Student: The target is bacterial mannose-6-phosphate isomerase: MKEKMKKSNFNEDIVKLAQKNDYFRRVLLTTELSQLVVMSIQPGEDIGEETHDGIDQILSIVSGAGAAMIEGVTSPVKAGSVVVVPAGTRHNFVNTGKEPLKLYTVYAPPDHKDDTVHRTKADALTDPNEQHEE

The starting nanobody, numbered sequentially, is: QVQLVESGGGLVQAGGSLRLSCAASGYIFSINVAGWFRQAPGKEREGVAAMYVSNDEPLYADSVKGRFTISRDKGKNTVYLQMDSLKPEDTATYYCAARFDGRDLRRAWQWGQGTQVTVSS

This is the structural model for those sequences.
């Protein structure tokens, strides 16, 4: 990490920010120990199956309908759902509805490079620099 | 660690086709994504196509949609890039890449050595 995380006066309506966001991923704030991200997942799309060793993830659904897949177990999610993914847990999130699935998520510690914006899932998966800065 | 070896590059006329192969060996169990990137002289490396190994879901950069196809052979630990309707703008060094899941908190790509593709008019 070349630069310490800046203190922030971030106090926003996260529901409005998540609903307004049309990008697959947009990092809103990165601190030393956590990262706040908004996502918009198109109908039939998923975030992508992965495991985050050493990183907890808390994911809150703002609108839409979907499914959480946690260690092979699938459960429905909807507006108001929160899913906690402890470090090392294999997981995915799928939009099973007909509208964009809007959500915000917190990584602890940060997972993505600060200021990351991925307009589409394809952009995220083909980003040669998709990594948190040291 | 993992080793990635590309093959199938070469010189081809515009409108032609090439098929690139990438053989993976070594520690391959935690590879989450396999992909193809390219870098033309004087340009930054850019993503071309990628695939989740869990379900073979392919994703493509807009510039190659409908012309390129990523696929793989699980039995041979090999990923392919079928490139059709090639244009001079596709001229680049093409790199096979793998991204690991789990402990790799930085989501670092592991790269092959690259194979040259040259598309002439």
């Amino acid at each position: 990490m070349k630069e310490k995380m800046k203190k922030s006066n971030f106090n926003e309506d996260i529901v409005k920010l998540a609903q307004k966001n049309d990008y697959f991923r947009r990092v809103l704030l990165t601190t030393e120990l956590s990262q706040l991200v908004v996502m918009s997942i198109q109908p039939g799309e998923d975030i992508g199956e992965e495991t985050h060793d050493g990183i907890d993830q808390i994911l809150s659904i703002v609108s839409g309908a979907g499914a959480a897949m946690i260690e092979g177990v699938t459960s429905p999610v909807k507006a108001g759902s929160v899913v906690v993914v402890p470090a090392g847990t294999r997981h995915n999130f799928v939009n099973t509805g007909k509208e964009p699935l809007k959500l915000y998520t917190v990584y602890a510690p940060p997972d993505h490079k600060d200021d990351t914006v991925h307009r589409t899932k394809a952009d995220a998966l083909t980003d040669p620099n998709e990594q948190h800065e040291e | 660690q993992v080793q990635l070896v590309e093959s199938g590059g070469g010189l081809v006329q515009a409108g032609g086709s090439l098929r690139l192969s990438c053989a993976a060996s070594g520690y391959i169990f935690s590879i989450n994504v396999a992909g193809w990137f390219r870098q033309a002289p004087g340009k930054e490396r850019e993503g071309v196509a990628a695939m989740y190994v869990s379900n073979d879901e392919p994703l493509y950069a807009d510039s190659v949609k409908g012309r390129f196809t990523i696929s793989r052979d699980k039995g041979k630990n090999t990923v392919y890039l079928q490139m059709d309707s090639l244009k001079p703008e596709d001229t680049a060094t093409y790199y096979c890449a793998a991204r690991f899941d789990g402990r790799d908190l930085r989501r670092a790509w592991q790269w092959g050595q690259g194979t040259q593709v040259t598309v002439s008019s």

Tutor: The structures here are models, so every effect on binding is a prediction rather than a measurement.

Student: Which way does changing the binder's Val33 to Ile shift affinity?

Tutor: Downward, by prediction. Val33, in CDR1, rests against the target's Leu125. The extra carbon may crowd that spot, but the variant has no reliable pose to show it. The starting sequence remains the working design.

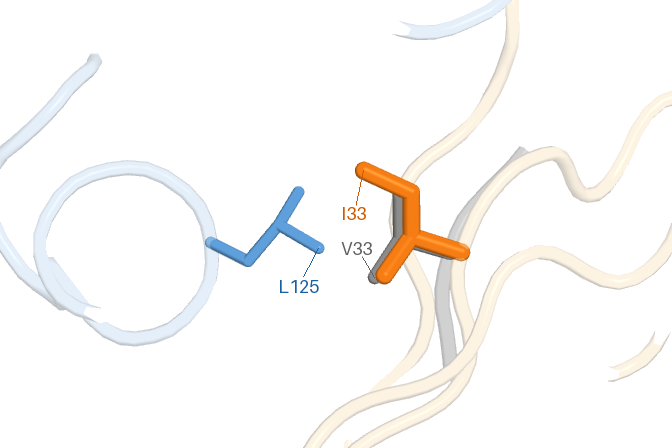
Val33 to Ile beside target Leu125, with the old side chain gray, the new orange and target residues blue. In every panel, a dashed line is a polar contact in that particular model; the text follows the consensus of the predictions, so the two can differ.

Student: Is Ser54 to Tyr, in CDR2, likely to strengthen binding?

Tutor: Yes, likely by a large margin. Serine only grazes the target's Glu49, whereas tyrosine lies against Gly48 and Glu49 and hydrogen-bonds to Asp46. A long ring with a polar tip seems to suit this acidic loop. This becomes the working design.

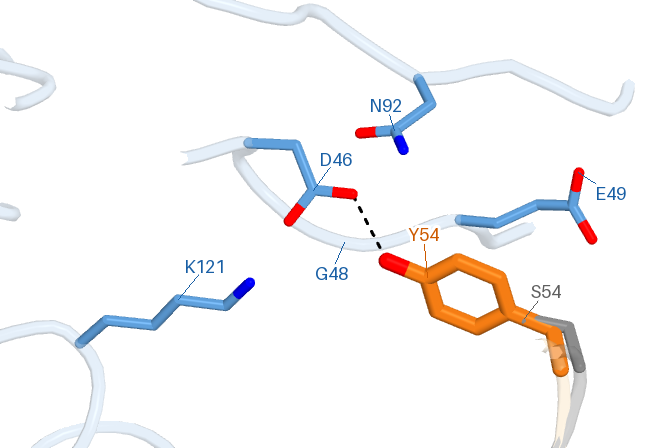
Ser54 to Tyr near target Asp46, Gly48 and Glu49.

Student: True or false: Asp101 to Glu, Leu105 to Phe and Ala108 to Ile, all in CDR3, would boost affinity.

Tutor: False; predicted affinity goes down. Asp101 hydrogen-bonds to the target's Thr51, including its backbone, and the longer glutamate trades that for a salt bridge with Arg90. Position 105 has no stable contact either way, and 108 loosens against the target's Gln131. Losing Thr51 may be the cost, though no substitution is isolated.

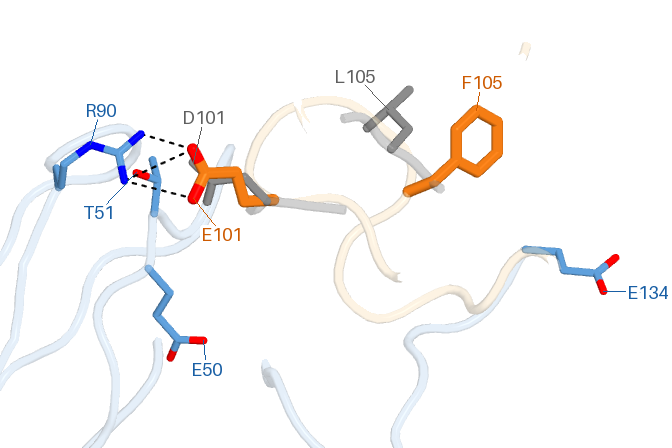
Asp101 to Glu and Leu105 to Phe, with target Thr51 and Arg90.

Student: How does binding shift, if at all, with Leu59 to Asp, Asp101 to His and Leu105 to Asn?

Tutor: It is predicted to shift sharply downward. Leu59, in CDR2, sits against the target's helix at Lys121, Ala122 and Leu125. A charge could be unwelcome there, and histidine may disturb the bonds to Thr51, but the pose is too uncertain to tell.

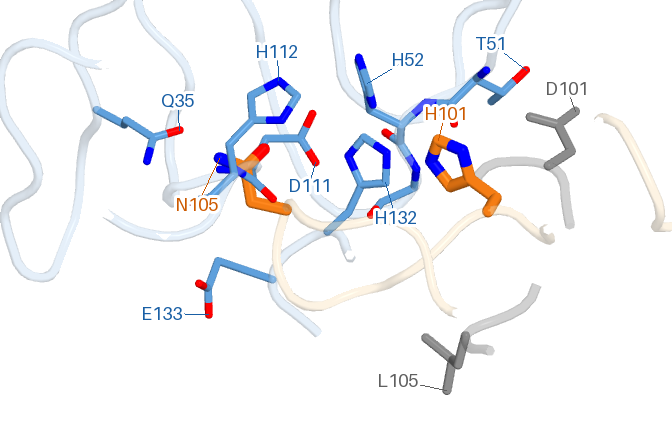
Asp101 to His and Leu105 to Asn, overlaid on the earlier pose near target Thr51 and Asp53.

Student: Do Gly102 to Lys, Leu105 to Pro and Arg107 to Ile impair binding?

Tutor: Yes, modelled binding is impaired. Arg107 forms salt bridges with the target's Glu50 and Asp111 and hydrogen-bonds to His52; isoleucine holds none of them. Lys102 takes over both bridges, Pro105 brushes the target's Asp53, and Asp101 loses a bond to Thr51. Relocating the positive charge apparently does not compensate.

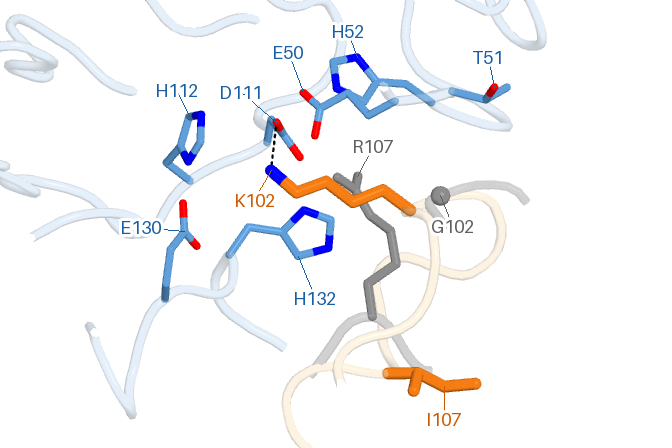
Arg107 to Ile and Gly102 to Lys near target Glu50, His52 and Asp111.

Student: Where do Ala50 to Val and Tyr52 to Phe, in CDR2, send affinity?

Tutor: Far downward, probably. Both original residues touch the target's Leu125, and Tyr52 also meets Gly48 and Lys121 and hydrogen-bonds to the Ile47 backbone. Added bulk or the missing hydroxyl could be responsible; no dependable pose emerges.

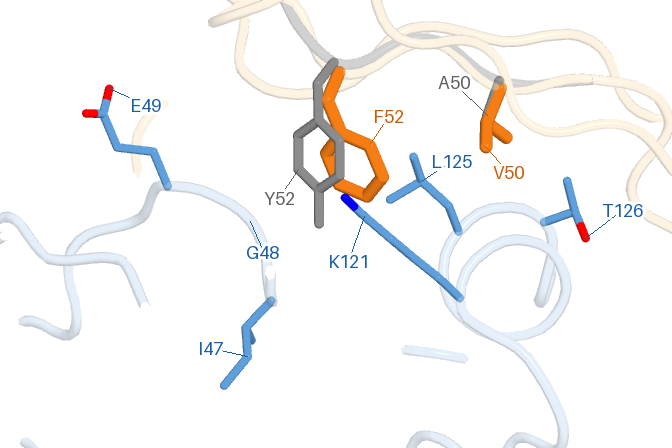
Tyr52 to Phe and Ala50 to Val, overlaid on the earlier pose near target Ile47 and Leu125.

Student: Are Tyr54 to Phe and Ala108 to Leu likely to strengthen binding?

Tutor: No, they probably weaken it greatly. Phenylalanine lacks the hydroxyl that reaches the target's Asp46, and leucine adds bulk where alanine meets Gln131. With the pose uncertain, either could matter.

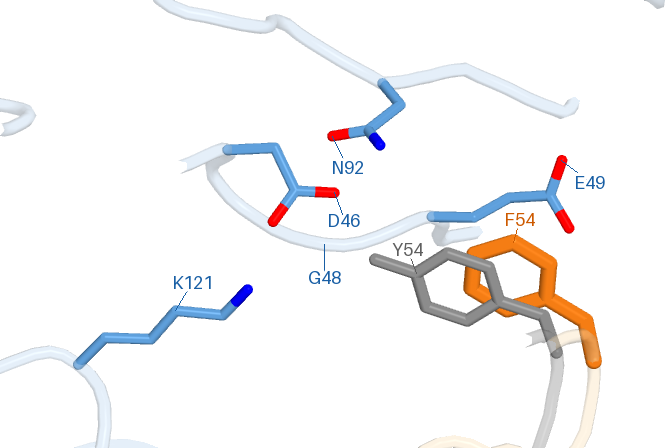
Tyr54 to Phe near target Asp46, Gly48 and Glu49.

Student: True or false: Arg99 to Ser with Arg103 to Gly, in CDR3, would boost affinity.

Tutor: False; computed affinity falls steeply. Arg99 skims the target's Ala124, Leu125 and Glu130, and Arg103 leans on Thr51 and Asp53. Neither replacement keeps a contact. The binder gains contacts with Gln131 and Asn92, but Asn32 and Asp101 lose their hydrogen bonds to the target's Glu49 and Thr51. Removing two positive charges may hurt against so acidic a surface.

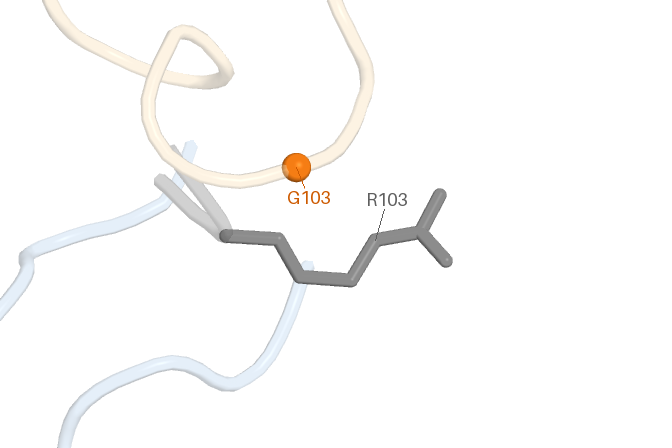
Arg103 to Gly, with the old binder overlaid on the new pose and no target residue close enough to draw.

Student: Can you tell me how binding shifts with Arg99 to Tyr alone?

Tutor: The prediction is a large drop, with no trustworthy pose. Arginine's light contacts hardly explain that, though its charge or flexibility may matter near the target's Glu130.

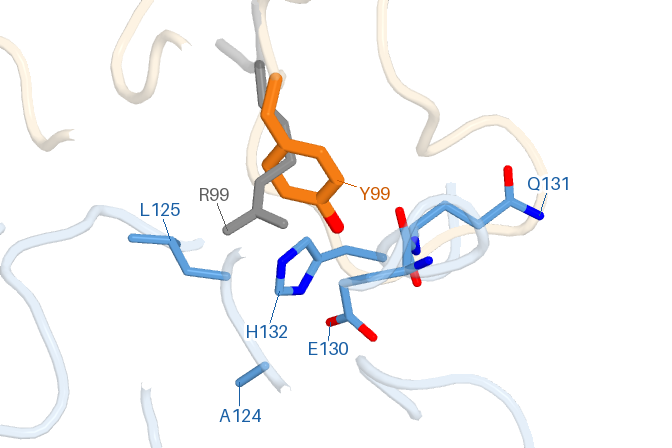
Arg99 to Tyr, overlaid on the earlier pose near target Leu125 and Glu130.

Student: Do Leu59 to Gly and Arg106 to Pro impair binding?

Tutor: No, they improve predicted binding. Glycine gives up leucine's packing on the target's helix, and neither residue at 106 has a lasting contact. The binder's Asp104 gains a backbone hydrogen bond to the target's Asp53, while Arg107 loses its bridge to Glu50. Proline may stiffen CDR3 usefully, but the contacts leave the gain largely unexplained. Both substitutions join the working design.

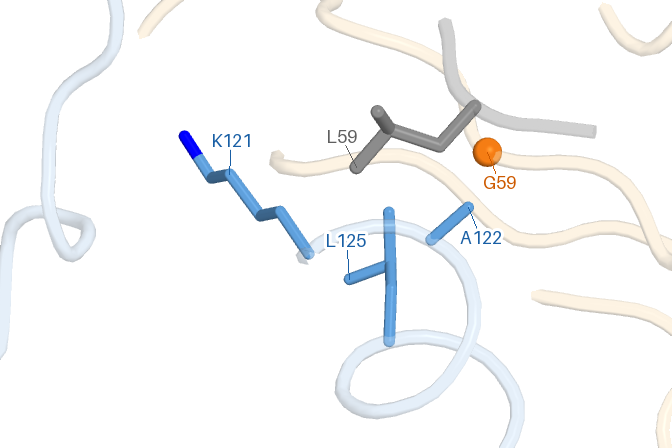
Leu59 to Gly beside target Lys121, Ala122 and Leu125.

Student: In which direction does Tyr54 to Ile move affinity?

Tutor: Downward; affinity likely drops. Tyrosine now hydrogen-bonds to both the target's Asp46 and the Glu49 backbone, whereas isoleucine just brushes Glu49. A hydrophobic side chain alone seems insufficient.

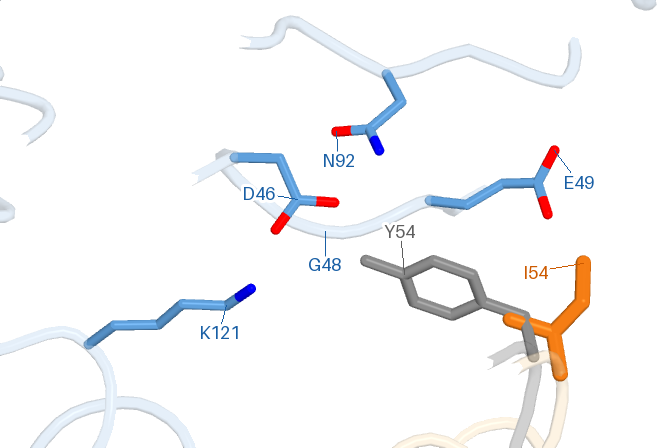
Tyr54 to Ile near target Asp46, Gly48 and Glu49.

Student: Are Asp101 to Ser, Leu105 to Val and Ala108 to Ile likely to strengthen binding?

Tutor: Yes, likely. Serine keeps the hydrogen bond to the target's Thr51 backbone while removing a negative charge near Glu50. Val105 and Ile108 make only glancing contacts, but the binder's Arg99 and Arg107 gain bonds to the target's Glu130, and Arg107 another to the His132 backbone. Ile108 also appeared in a weaker variant, so credit stays with the trio, which enters the working design.

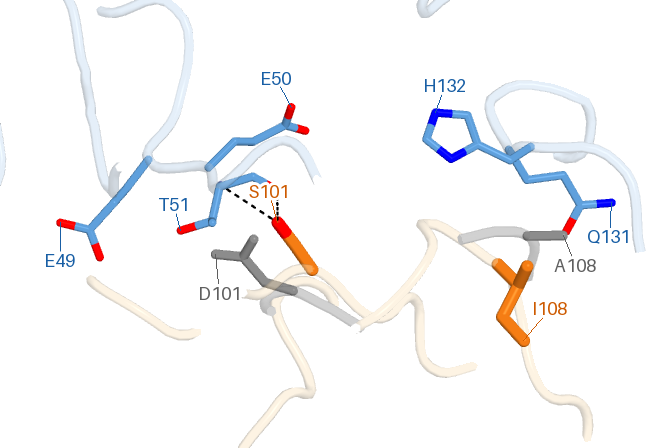
Asp101 to Ser and Ala108 to Ile near target Thr51, Gln131 and His132.

Student: True or false: Asp104 to Thr would boost affinity.

Tutor: False; expected affinity goes down. Threonine removes a like-charge pairing with the target's Asp53, but the backbone hydrogen bond to that residue goes too. The binder's Arg107 and Trp109 also lose bonds to the backbone of Asp111 and Pro128, so aspartate may help shape CDR3.

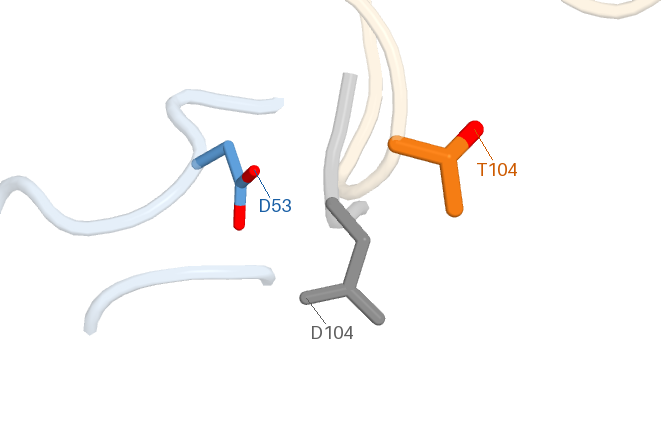
Asp104 to Thr beside target Asp53.

Student: How does binding shift with Val33 to Met, Arg99 to His and Gly102 to Trp?

Tutor: Strongly downward, in the prediction. Arg99 now forms a salt bridge with the target's Glu50, which mostly neutral histidine would struggle to keep. The other substitutions add bulk near the target's Leu125 and Thr51. Without a credible pose, these remain guesses.

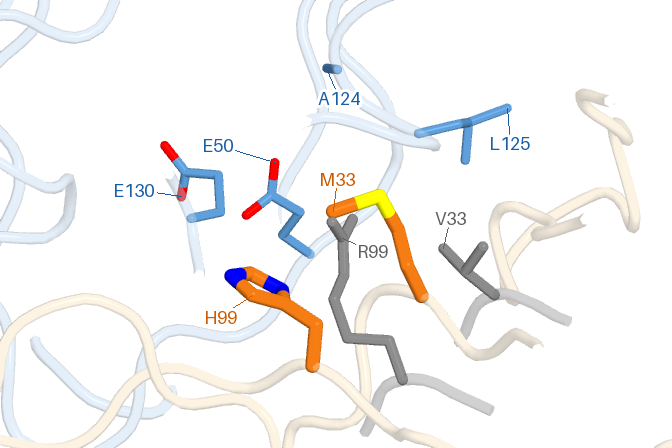
Val33 to Met and Arg99 to His near target Glu50, Leu125 and Glu130.

Student: Does returning Tyr54 to Ser impair binding?

Tutor: Yes, predicted binding suffers. Serine again only grazes the target's Glu49. The binder's Arg103 finds a salt bridge with Glu71, but Arg99 and Trp109 lose bonds to the target's backbone. This supports tyrosine's value in the newer background too.

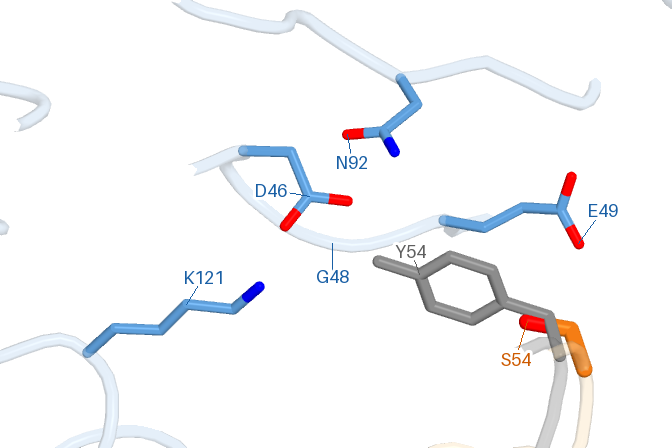
Tyr54 to Ser near target Asp46, Gly48 and Glu49.

Student: Which way do Glu57 to Arg and Gly102 to Asn shift affinity?

Tutor: Steeply downward, most likely. Glu57, in CDR2, lies near the target's like-charged Asp46 but forms a salt bridge with Lys121. Arginine exchanges that for a hydrogen bond to the Gly44 backbone. Asn102 scarcely reaches Asp53, and the binder's Arg99, Ser101 and Asp104 all lose hydrogen bonds. Either substitution could be unsettling the fit.

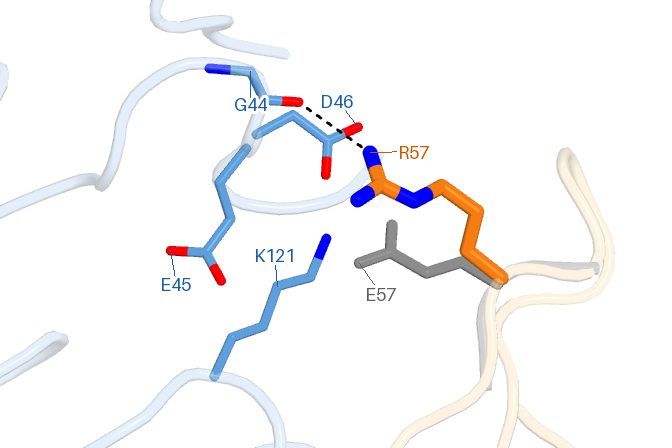
Glu57 to Arg near target Gly44, Asp46 and Lys121.

Student: Are Tyr54 to Lys, Arg103 to His and Arg107 to Lys likely to strengthen binding?

Tutor: No, they probably weaken it. Lys54 pairs with the target's Glu49 but approaches Arg90 and lacks tyrosine's packing. His103 gains a hydrogen bond to Asp53. Lys107 loses arginine's salt bridges with Glu50, Asp111 and Glu130, suggesting that arginine's broad, forked tip matters beyond its charge.

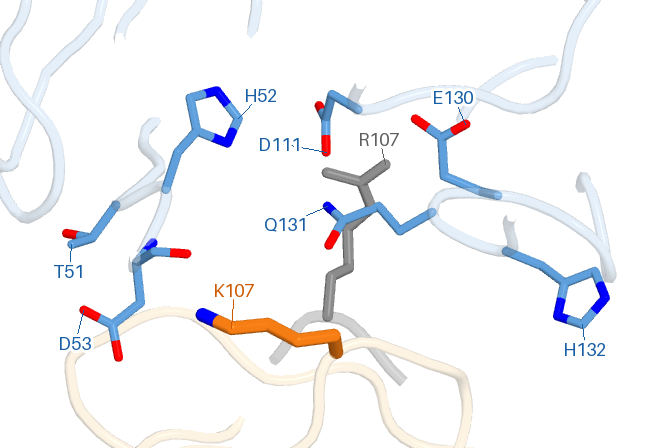
Arg107 to Lys near target Asp111, Glu130 and His132.

Student: Which design comes out best overall?

Tutor: The one combining Ser54 to Tyr, Leu59 to Gly, Asp101 to Ser, Leu105 to Val, Arg106 to Pro and Ala108 to Ile. It is predicted to bind far better than the start, with a confidently modelled interface: QVQLVESGGGLVQAGGSLRLSCAASGYIFSINVAGWFRQAPGKEREGVAAMYVYNDEPGYADSVKGRFTISRDKGKNTVYLQMDSLKPEDTATYYCAARFSGRDVPRIWQWGQGTQVTVSS

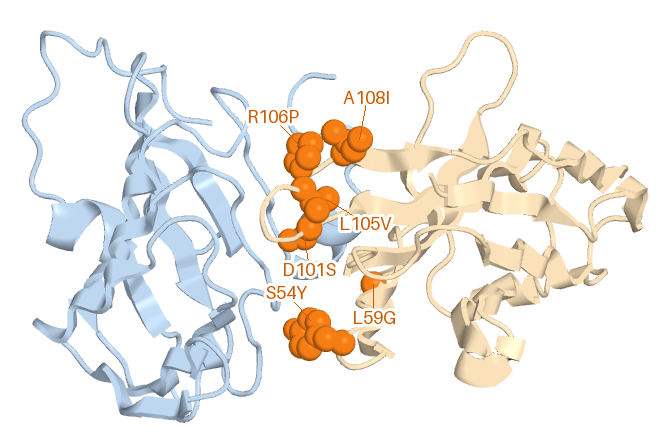
The final complex, with the target pale blue, the binder pale orange and the changed side chains as orange spheres.

Student: What does this target want from a binder?

Tutor: The predictions favor tyrosine at binder position 54, covering the target's Gly48 and Glu49 and bonding to Asp46. They favor arginines at 99 and 107 facing the acidic group of Glu50, Asp111 and Glu130, and Glu57 opposite Lys121. A short polar residue at 101 and aspartate at 104 hold the target's Thr51 and Asp53. The binder's Val33, Ala50 and Tyr52 surround Leu125, while Phe37 and Trp109 rest on Pro128.

They disfavor replacing Tyr54, Arg99 or Asp104, or enlarging Val33. Replacing Arg107 or Glu57 and adding bulk at 50 or 102 also look unfavorable, though those substitutions appear only in combinations.